User: Before any substitutions, what are we working with?

Advisor: The target is NADH-quinone oxidoreductase subunit C, from bacteria, and the binder is a minibinder of 86 residues.

Target sequence: MTSNVEQKVIVKKLKSMFPESILEVTDFRGDLQILVDREKILEICRYLKTDKELNFNMLLDVCGVDYLQMNSQARFAVVYHMYSLNKKHRVRLKAFLNDDTPVVESVCSIWKSANWFEREAYDLFGIQFKNHPNLKRILTHPNFHGHPLRKDYDSTKRHPQVERRK

Starting binder: MSIREELYKYFKEKVEKGNAAYVYRLGVRFLMAFQDGDEELDELLEELIENFSEDDREKFSKLIKKKLDIMSEEQLELLYEMFIKR

Modelled complex:
Amino acid sequence: MTSNVEQKVIVKKLKSMFPESILEVTDFRGDLQILVDREKILEICRYLKTDKELNFNMLLDVCGVDYLQMNSQARFAVVYHMYSLNKKHRVRLKAFLNDDTPVVESVCSIWKSANWFEREAYDLFGIQFKNHPNLKRILTHPNFHGHPLRKDYDSTKRHPQVERRK
Amino acid sequence: MSIREELYKYFKEKVEKGNAAYVYRLGVRFLMAFQDGDEELDELLEELIENFSEDDREKFSKLIKKKLDIMSEEQLELLYEMFIKR
Repeated sequence: MTSNVEQKVIVKKLKSMFPESILEVTDFRGDLQILVDREKILEICRYLKTDKELNFNMLLDVCGVDYLQMNSQARFAVVYHMYSLNKKHRVRLKAFLNDDTPVVESVCSIWKSANWFEREAYDLFGIQFKNHPNLKRILTHPNFHGHPLRKDYDSTKRHPQVERRK
Repeated sequence: MSIREELYKYFKEKVEKGNAAYVYRLGVRFLMAFQDGDEELDELLEELIENFSEDDREKFSKLIKKKLDIMSEEQLELLYEMFIKR
């Protein structure tokens, strides 16, 4: 039996257009998650936004993940949350990054709001975004050293601030 | 009360009560309603990061009102779902 997430139009279209770059499709807490090749992030994101049936015209979030000391394929990942206003569907896109040099292409050319999300991820995790127009810190002090959400960061008193409300 | 009026009341209250970090993140989430970005909001966010003042709080409230006044119903419905209905 094909899983419910595999039958979604989003998955079918992405596998057709990027057959070698769609690495895994999962259900993450009831939401569609797609693991992709980090080298294809920009092309995949452009397709997600411009395809008339998919029409992902909103980028809701870009965040980093540090899997240090976890059973993971790689230490760092970048996660994107996208939504379509008129199609009312969403997708979670994930890419693993290089352990030593966590770098991925900026998607600011696709969604201008990515500017601020990518700066936040850089500030907190040290993930570099190639071709970002102004990649500098925003949440920590200007002379702050290190990236406070990395698990090997030497500050025991800080926790990630979560903007979501209950 | 109209969706526009509810959103204005919501954002005005949050800008008045929030610290700099909260107001910054509120502005970034508000930016999501502008698919092509917004230069005025970008400039205020840069100013807020460098030095948050009561003047900046008032500028932020005025800009939010200005943008809410010109938003389409589709944009207002998105903001309402994201901030009020959630």

User: Where does the binder sit?

Advisor: Helices 2, 3 and 5 of the binder cover a largely greasy patch of the target. Its centre is W116 and F117 on a target helix, flanked by strand residues M58 and L60 and loop residues L85, I138 and L139. Charged target residues, including R119, E120, K88 and R90, ring the patch. In the starting model, binder Y24, V28, L45 and I49 cluster around W116, M32 rests on L60, and E46 forms a salt bridge with R119. All of this, binding calls included, is computed by structure prediction; nobody has measured it.

User: Is the R25H+M32W+Q35G+D36E variant predicted to strengthen or weaken binding to the target?

Advisor: Predicted to weaken it, so the parent stays. H25 gains a hydrogen bond to target E120, and E36 forms a salt bridge with K49. But W32 gives up L60 for S113, G35 loses the contact Q35 had with N57, and the pose shifts. E46 also loses its hydrogen bond to N134. Perhaps the new polar contacts don't repay what is lost, though four joint substitutions can't be separated.

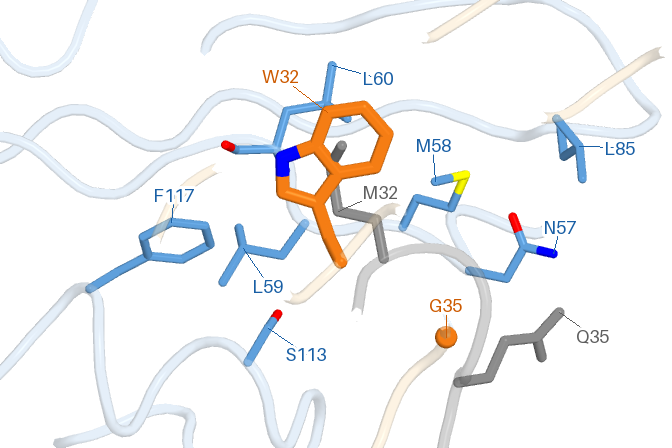
M32W and Q35G near target residues L60, N57 and S113, with the old side chains gray, the new ones orange and the target's residues blue. Here and below, any dashes link polar atoms that lie close in one sampled model; the text follows the consensus of the predictions, so the two can differ.

User: R25L+D36I: keep or toss, binding-wise?

Advisor: Toss; predicted binding falls a long way. In the parent, R25 only grazes target L139 and D36 only grazes K112. The model finds no reliable placement for this candidate, so there are no new contacts to read, and the old ones are too slight to explain so large a drop. The parent is unchanged.

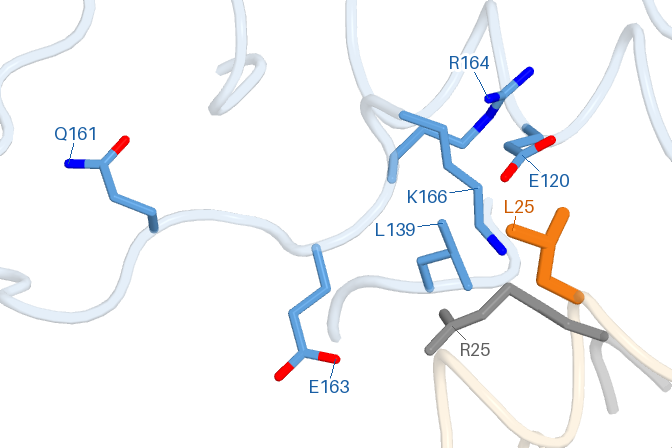
R25L, shown with target residues including E120 and L139.

User: Hey, L31H+M32A: good idea or bad idea for binding?

Advisor: Good idea; affinity is predicted to rise, and this candidate becomes the parent. L31 merely grazed W116, while H31 lies against K112, S113 and W116. A32 keeps M32's contact with L60 and adds F117. The pose also shifts: Q35 now reaches M58, L78 reaches L60, and E77 forms a salt bridge with K88. An aromatic ring beside W116 and a small residue next to it may suit this surface, but the pair shares the credit.

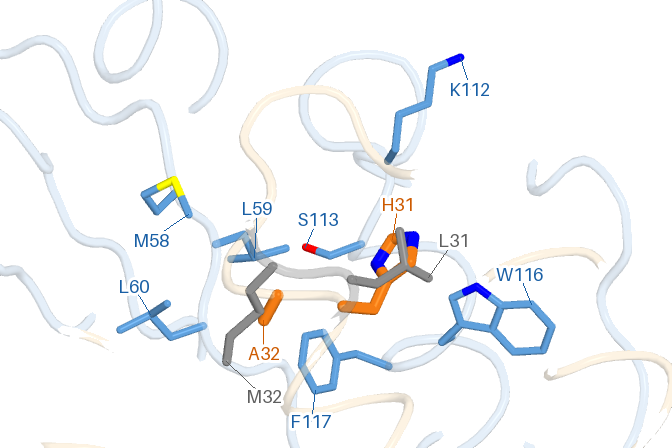
L31H and M32A against target residues K112, S113, W116, L60 and F117.

User: True or false: the E74Q variant binds the target less tightly than the parent does.

Advisor: False; predicted binding is roughly equal, and the parent stays. E74 rests on target L85, and Q74 does the same. The two are close in size, so losing the negative charge seems to matter little here.

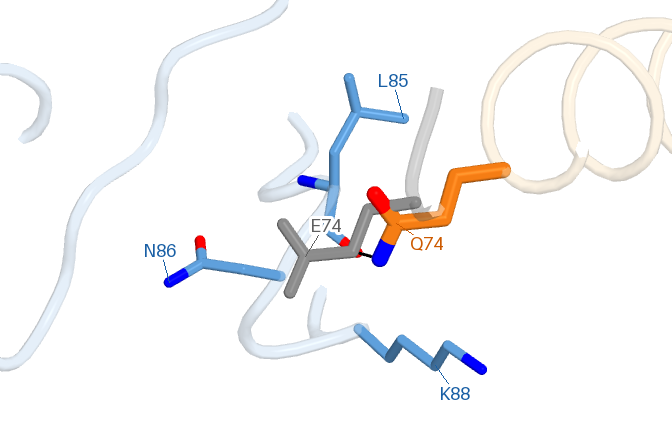
E74Q beside target residues L85 and K88.

User: Label the A32G+Q35Y variant as gain, loss, or neutral with respect to binding.

Advisor: Loss, by prediction, so the parent is kept. G32 has no side chain and only skims the strand and S113, where A32 sat firmly on L60 and F117. Y35 still touches N57 and M58 but loses Q35's hydrogen bond to N57. Either change could contribute; the pair doesn't say which.

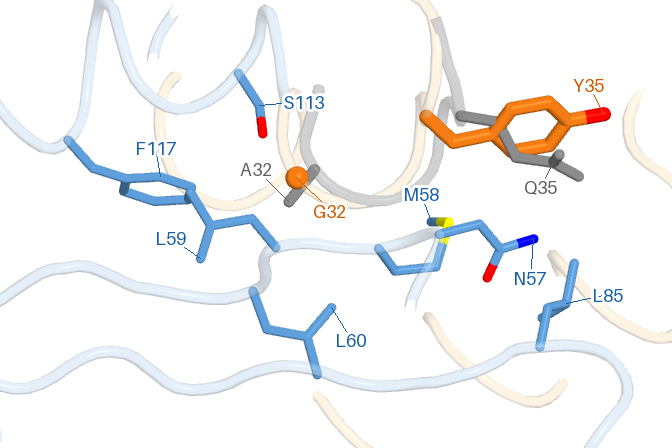
A32G and Q35Y near target residues N57, M58, L60 and F117.

User: Is binding lost with E74A?

Advisor: No, it's predicted to be preserved, and the parent stays. A74 is too short to do more than brush L85, yet nothing suffers. With E74Q also neutral, the side chain at 74 seems to contribute little.

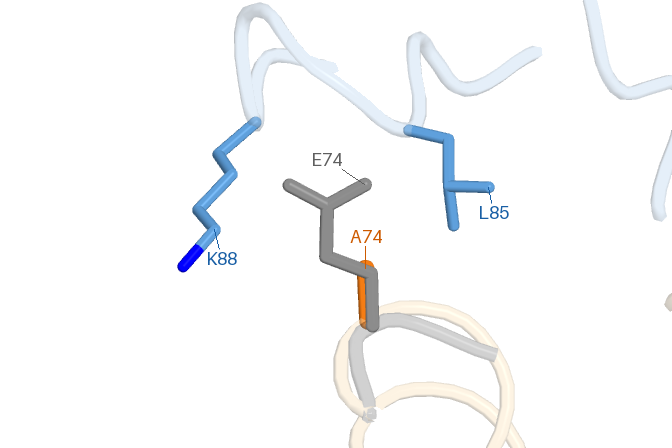
E74A beside target residues L85 and K88.

User: Is the V28R+L45I+E46W+I49Q variant predicted to strengthen or weaken binding?

Advisor: Predicted to weaken it, severely; the parent holds. All four parent residues touch W116. V28 also meets F117, I49 meets I138, and E46 pairs with R119. The candidate has no trustworthy pose, so its contacts can't be read. Putting a charge at 28 and a polar group at 49 probably disrupts a greasy cluster, but no single substitution can be blamed.

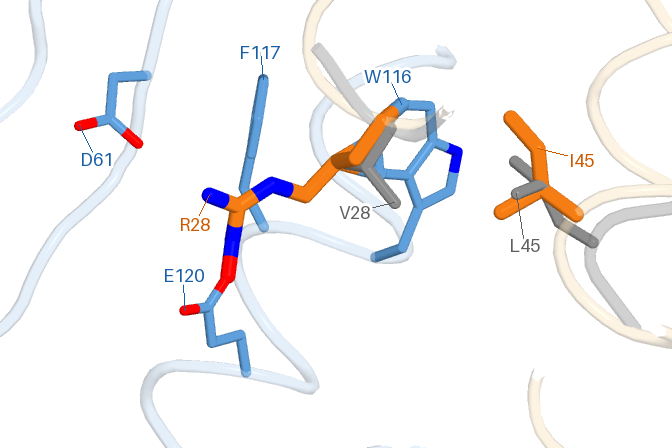
V28R and L45I around target residues W116 and F117.

User: R25E+Q35K: keep or toss, binding-wise?

Advisor: Either; predicted binding is about unchanged, and the parent stays. In the parent, R25 forms a salt bridge with target E120, while E25 places like charge near it. K35 still touches N57 and M58 but lacks Q35's hydrogen bond to N57. That looks unfavourable on paper. The pose shifts, which may compensate, but the contacts don't really explain the tie.

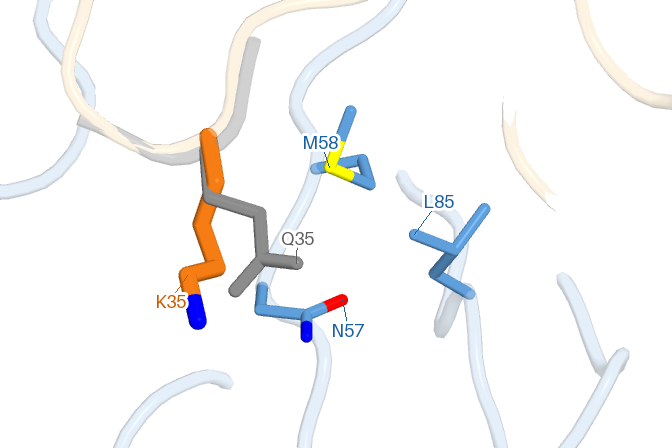
Q35K near target residues N57 and M58.

User: Hey, R25K+F34H+L45E+E46Q: good idea or bad idea for binding?

Advisor: Bad idea; binding is predicted to drop sharply, and the parent stays. The parent has R25 paired with E120, F34 grazing M58, L45 on W116, and E46 on W116 and paired with R119. No dependable pose emerges for the candidate. A likely factor is the charge that E45 would bring to W116's greasy surroundings, but the four changes came together.

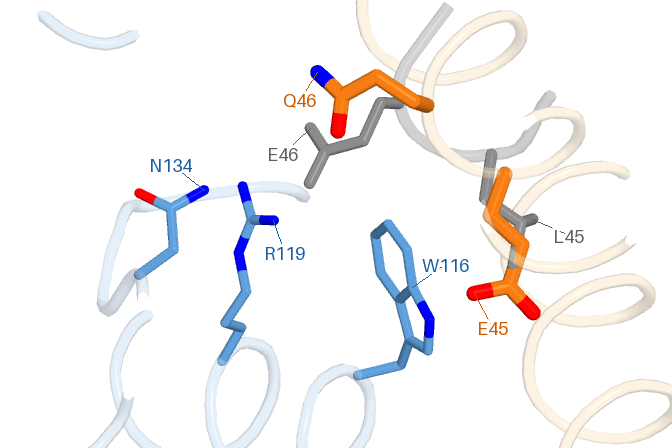
L45E and E46Q, laid onto the earlier design's pose, near target residues W116, R119 and N134.

User: True or false: the I49L variant binds the target less tightly than the parent does.

Advisor: False; the prediction is roughly equal binding, so the parent remains. I49 touches both W116 and I138, while L49 keeps only I138. The two side chains are equally greasy and alike in size, which probably explains the tolerance.

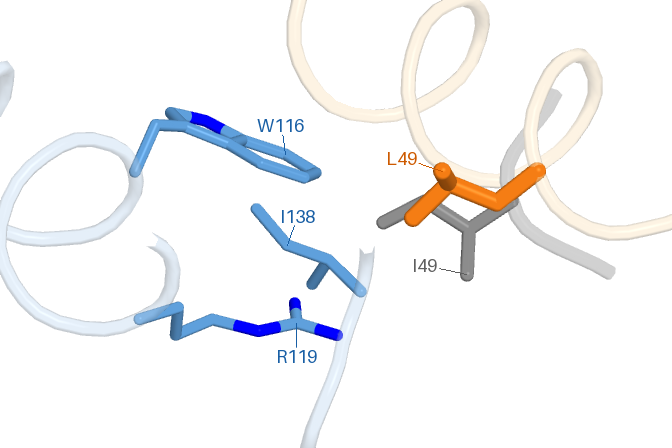
I49L near target residues W116 and I138.

User: Label the Y24M+R25A+D36Q+L45A variant as gain, loss, or neutral with respect to binding.

Advisor: Loss, and a large one by prediction; the parent stays. Y24 rests on W116, I138 and L139, R25 pairs with E120, L45 covers W116, and D36 grazes K49 and K112. The candidate's pose is unreliable, so what replaces those contacts is unknown. A25 can't carry the charge that paired with E120, and A45 offers less surface to W116, but blame can't be divided.

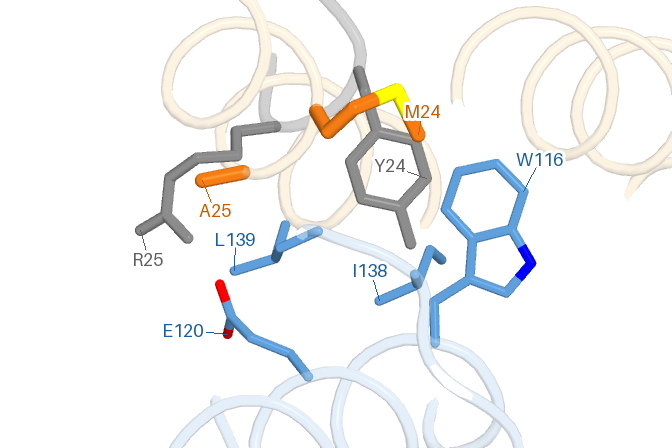
Y24M and R25A near target residues W116, E120, I138 and L139.

User: Is binding lost with E46N+L78Y?

Advisor: Yes, predicted binding declines, and the parent is kept. N46 still touches W116 but, being uncharged, loses the salt bridge to R119. Y78 keeps L60, Y83 and L85 and adds M58. Elsewhere, H31 loses W116, A32 loses L60, Q35 loses M58, and binder R86 ends up near target R90, like charge facing like. The gain at 78 seems not to cover those losses.

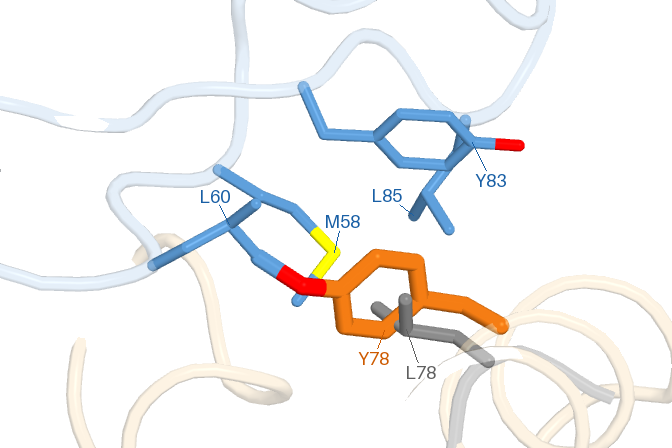
L78Y among target residues M58, L60, Y83 and L85.

User: Is the Y24I variant predicted to strengthen or weaken binding?

Advisor: Predicted to strengthen it, by a wide margin, and it becomes the parent. I24 gives up W116 and I138 and keeps only L139. Meanwhile R25 gains contact with L139, and R29 touches F117 and forms a salt bridge with D61. A smaller side chain may leave room for those arginines. As the only substitution, Y24I earns the credit itself.

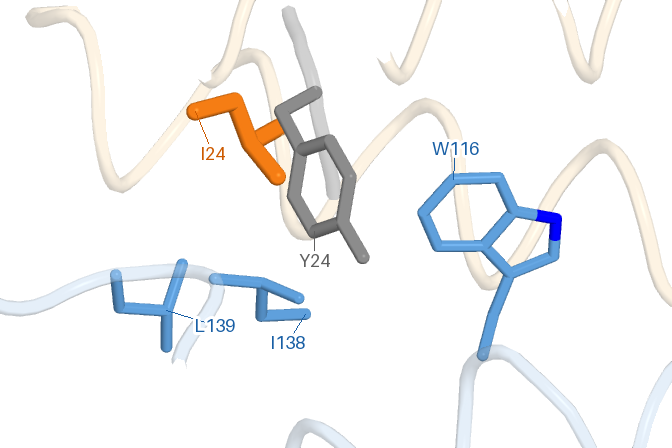
Y24I near target residues W116, I138 and L139.

User: D36A+L78R: keep or toss, binding-wise?

Advisor: Toss; binding is predicted to worsen, and the parent stays. A36 grazes K112 just as D36 did. R78 touches M58, Y83 and L85 but leaves L60, and Q35 loses both its hydrogen bond to N57 and its contact with M58. Arginine and the earlier tyrosine are both bulkier than leucine, so size may be a problem at 78, though each came with a partner.

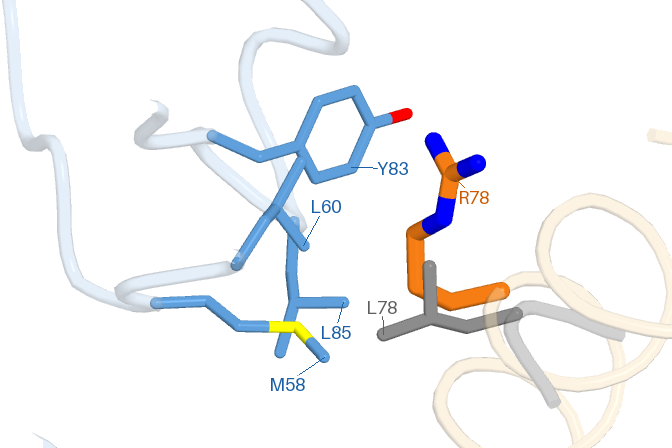
L78R among target residues M58, L60, Y83 and L85.

User: Hey, A20R+H31Y+A33H+D36E: good idea or bad idea for binding?

Advisor: Good idea; affinity is predicted to rise, and this candidate becomes the parent. A20 had no steady contact, whereas R20's side chain hydrogen-bonds to the backbone of I138 and L139. Y31 keeps S113 and W116 and adds K112. H33 rests on M58 and L60, which A33 hardly reached. E36 only grazes K112, as D36 did. L78 trades L60 for M58, M82 picks up L60, and D42 loses some contact with W116. The new contacts at 20, 31 and 33 plausibly help, but the credit is shared.

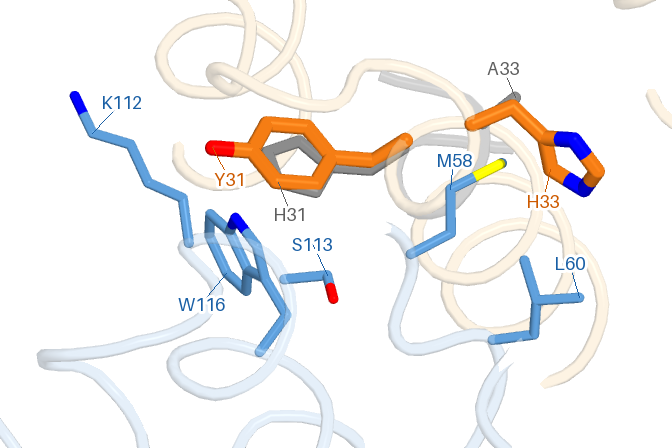
H31Y and A33H near target residues K112, S113, W116, M58 and L60.

User: Which design is best overall, then?

Advisor: That last one. It differs from the start by A20R+Y24I+L31Y+M32A+A33H+D36E, and its predicted binding is far stronger, with a confidently modelled interface.

Final binder: MSIREELYKYFKEKVEKGNRAYVIRLGVRFYAHFQEGDEELDELLEELIENFSEDDREKFSKLIKKKLDIMSEEQLELLYEMFIKR

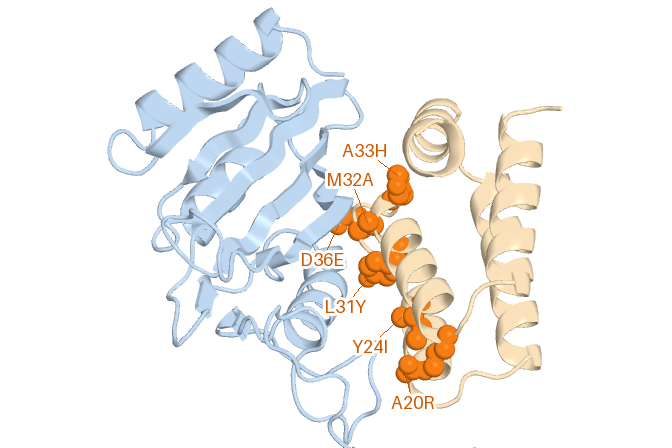
The whole final complex, target pale blue and binder pale orange, with the side chains that differ from the start as orange spheres.

User: So what does this target want from a binder?

Advisor: The predictions favor a greasy core around W116 and F117, with charges at its rim. V28, L45 and I49 supply that core. I49 tolerates leucine; replacements at 28 and 45 appear only in losing groups, so keeping them greasy is sensible but not proven. At 24, isoleucine clearly beats tyrosine.

Position 31 seems to suit an aromatic side chain beside W116, and 32 a small alanine: tryptophan and glycine there both came in losing combinations. H33 and R20 look useful, though they arrived together. L78 is best left as leucine, since tyrosine and arginine both sat in weaker pairs.

At the rim, E46 pairs with R119, and every candidate that replaced it lost. R25 pairs with E120, but R25E+Q35K held steady, so that charge may not be essential. Q35 bonds to N57; glycine and tyrosine there came with losses, while lysine was tolerated in that same neutral pair. Position 74 is forgiving, and 36 gives no clear signal.

Above all, avoid replacing several W116 contacts at once: both candidates that did so with polar or charged residues were predicted to bind far worse.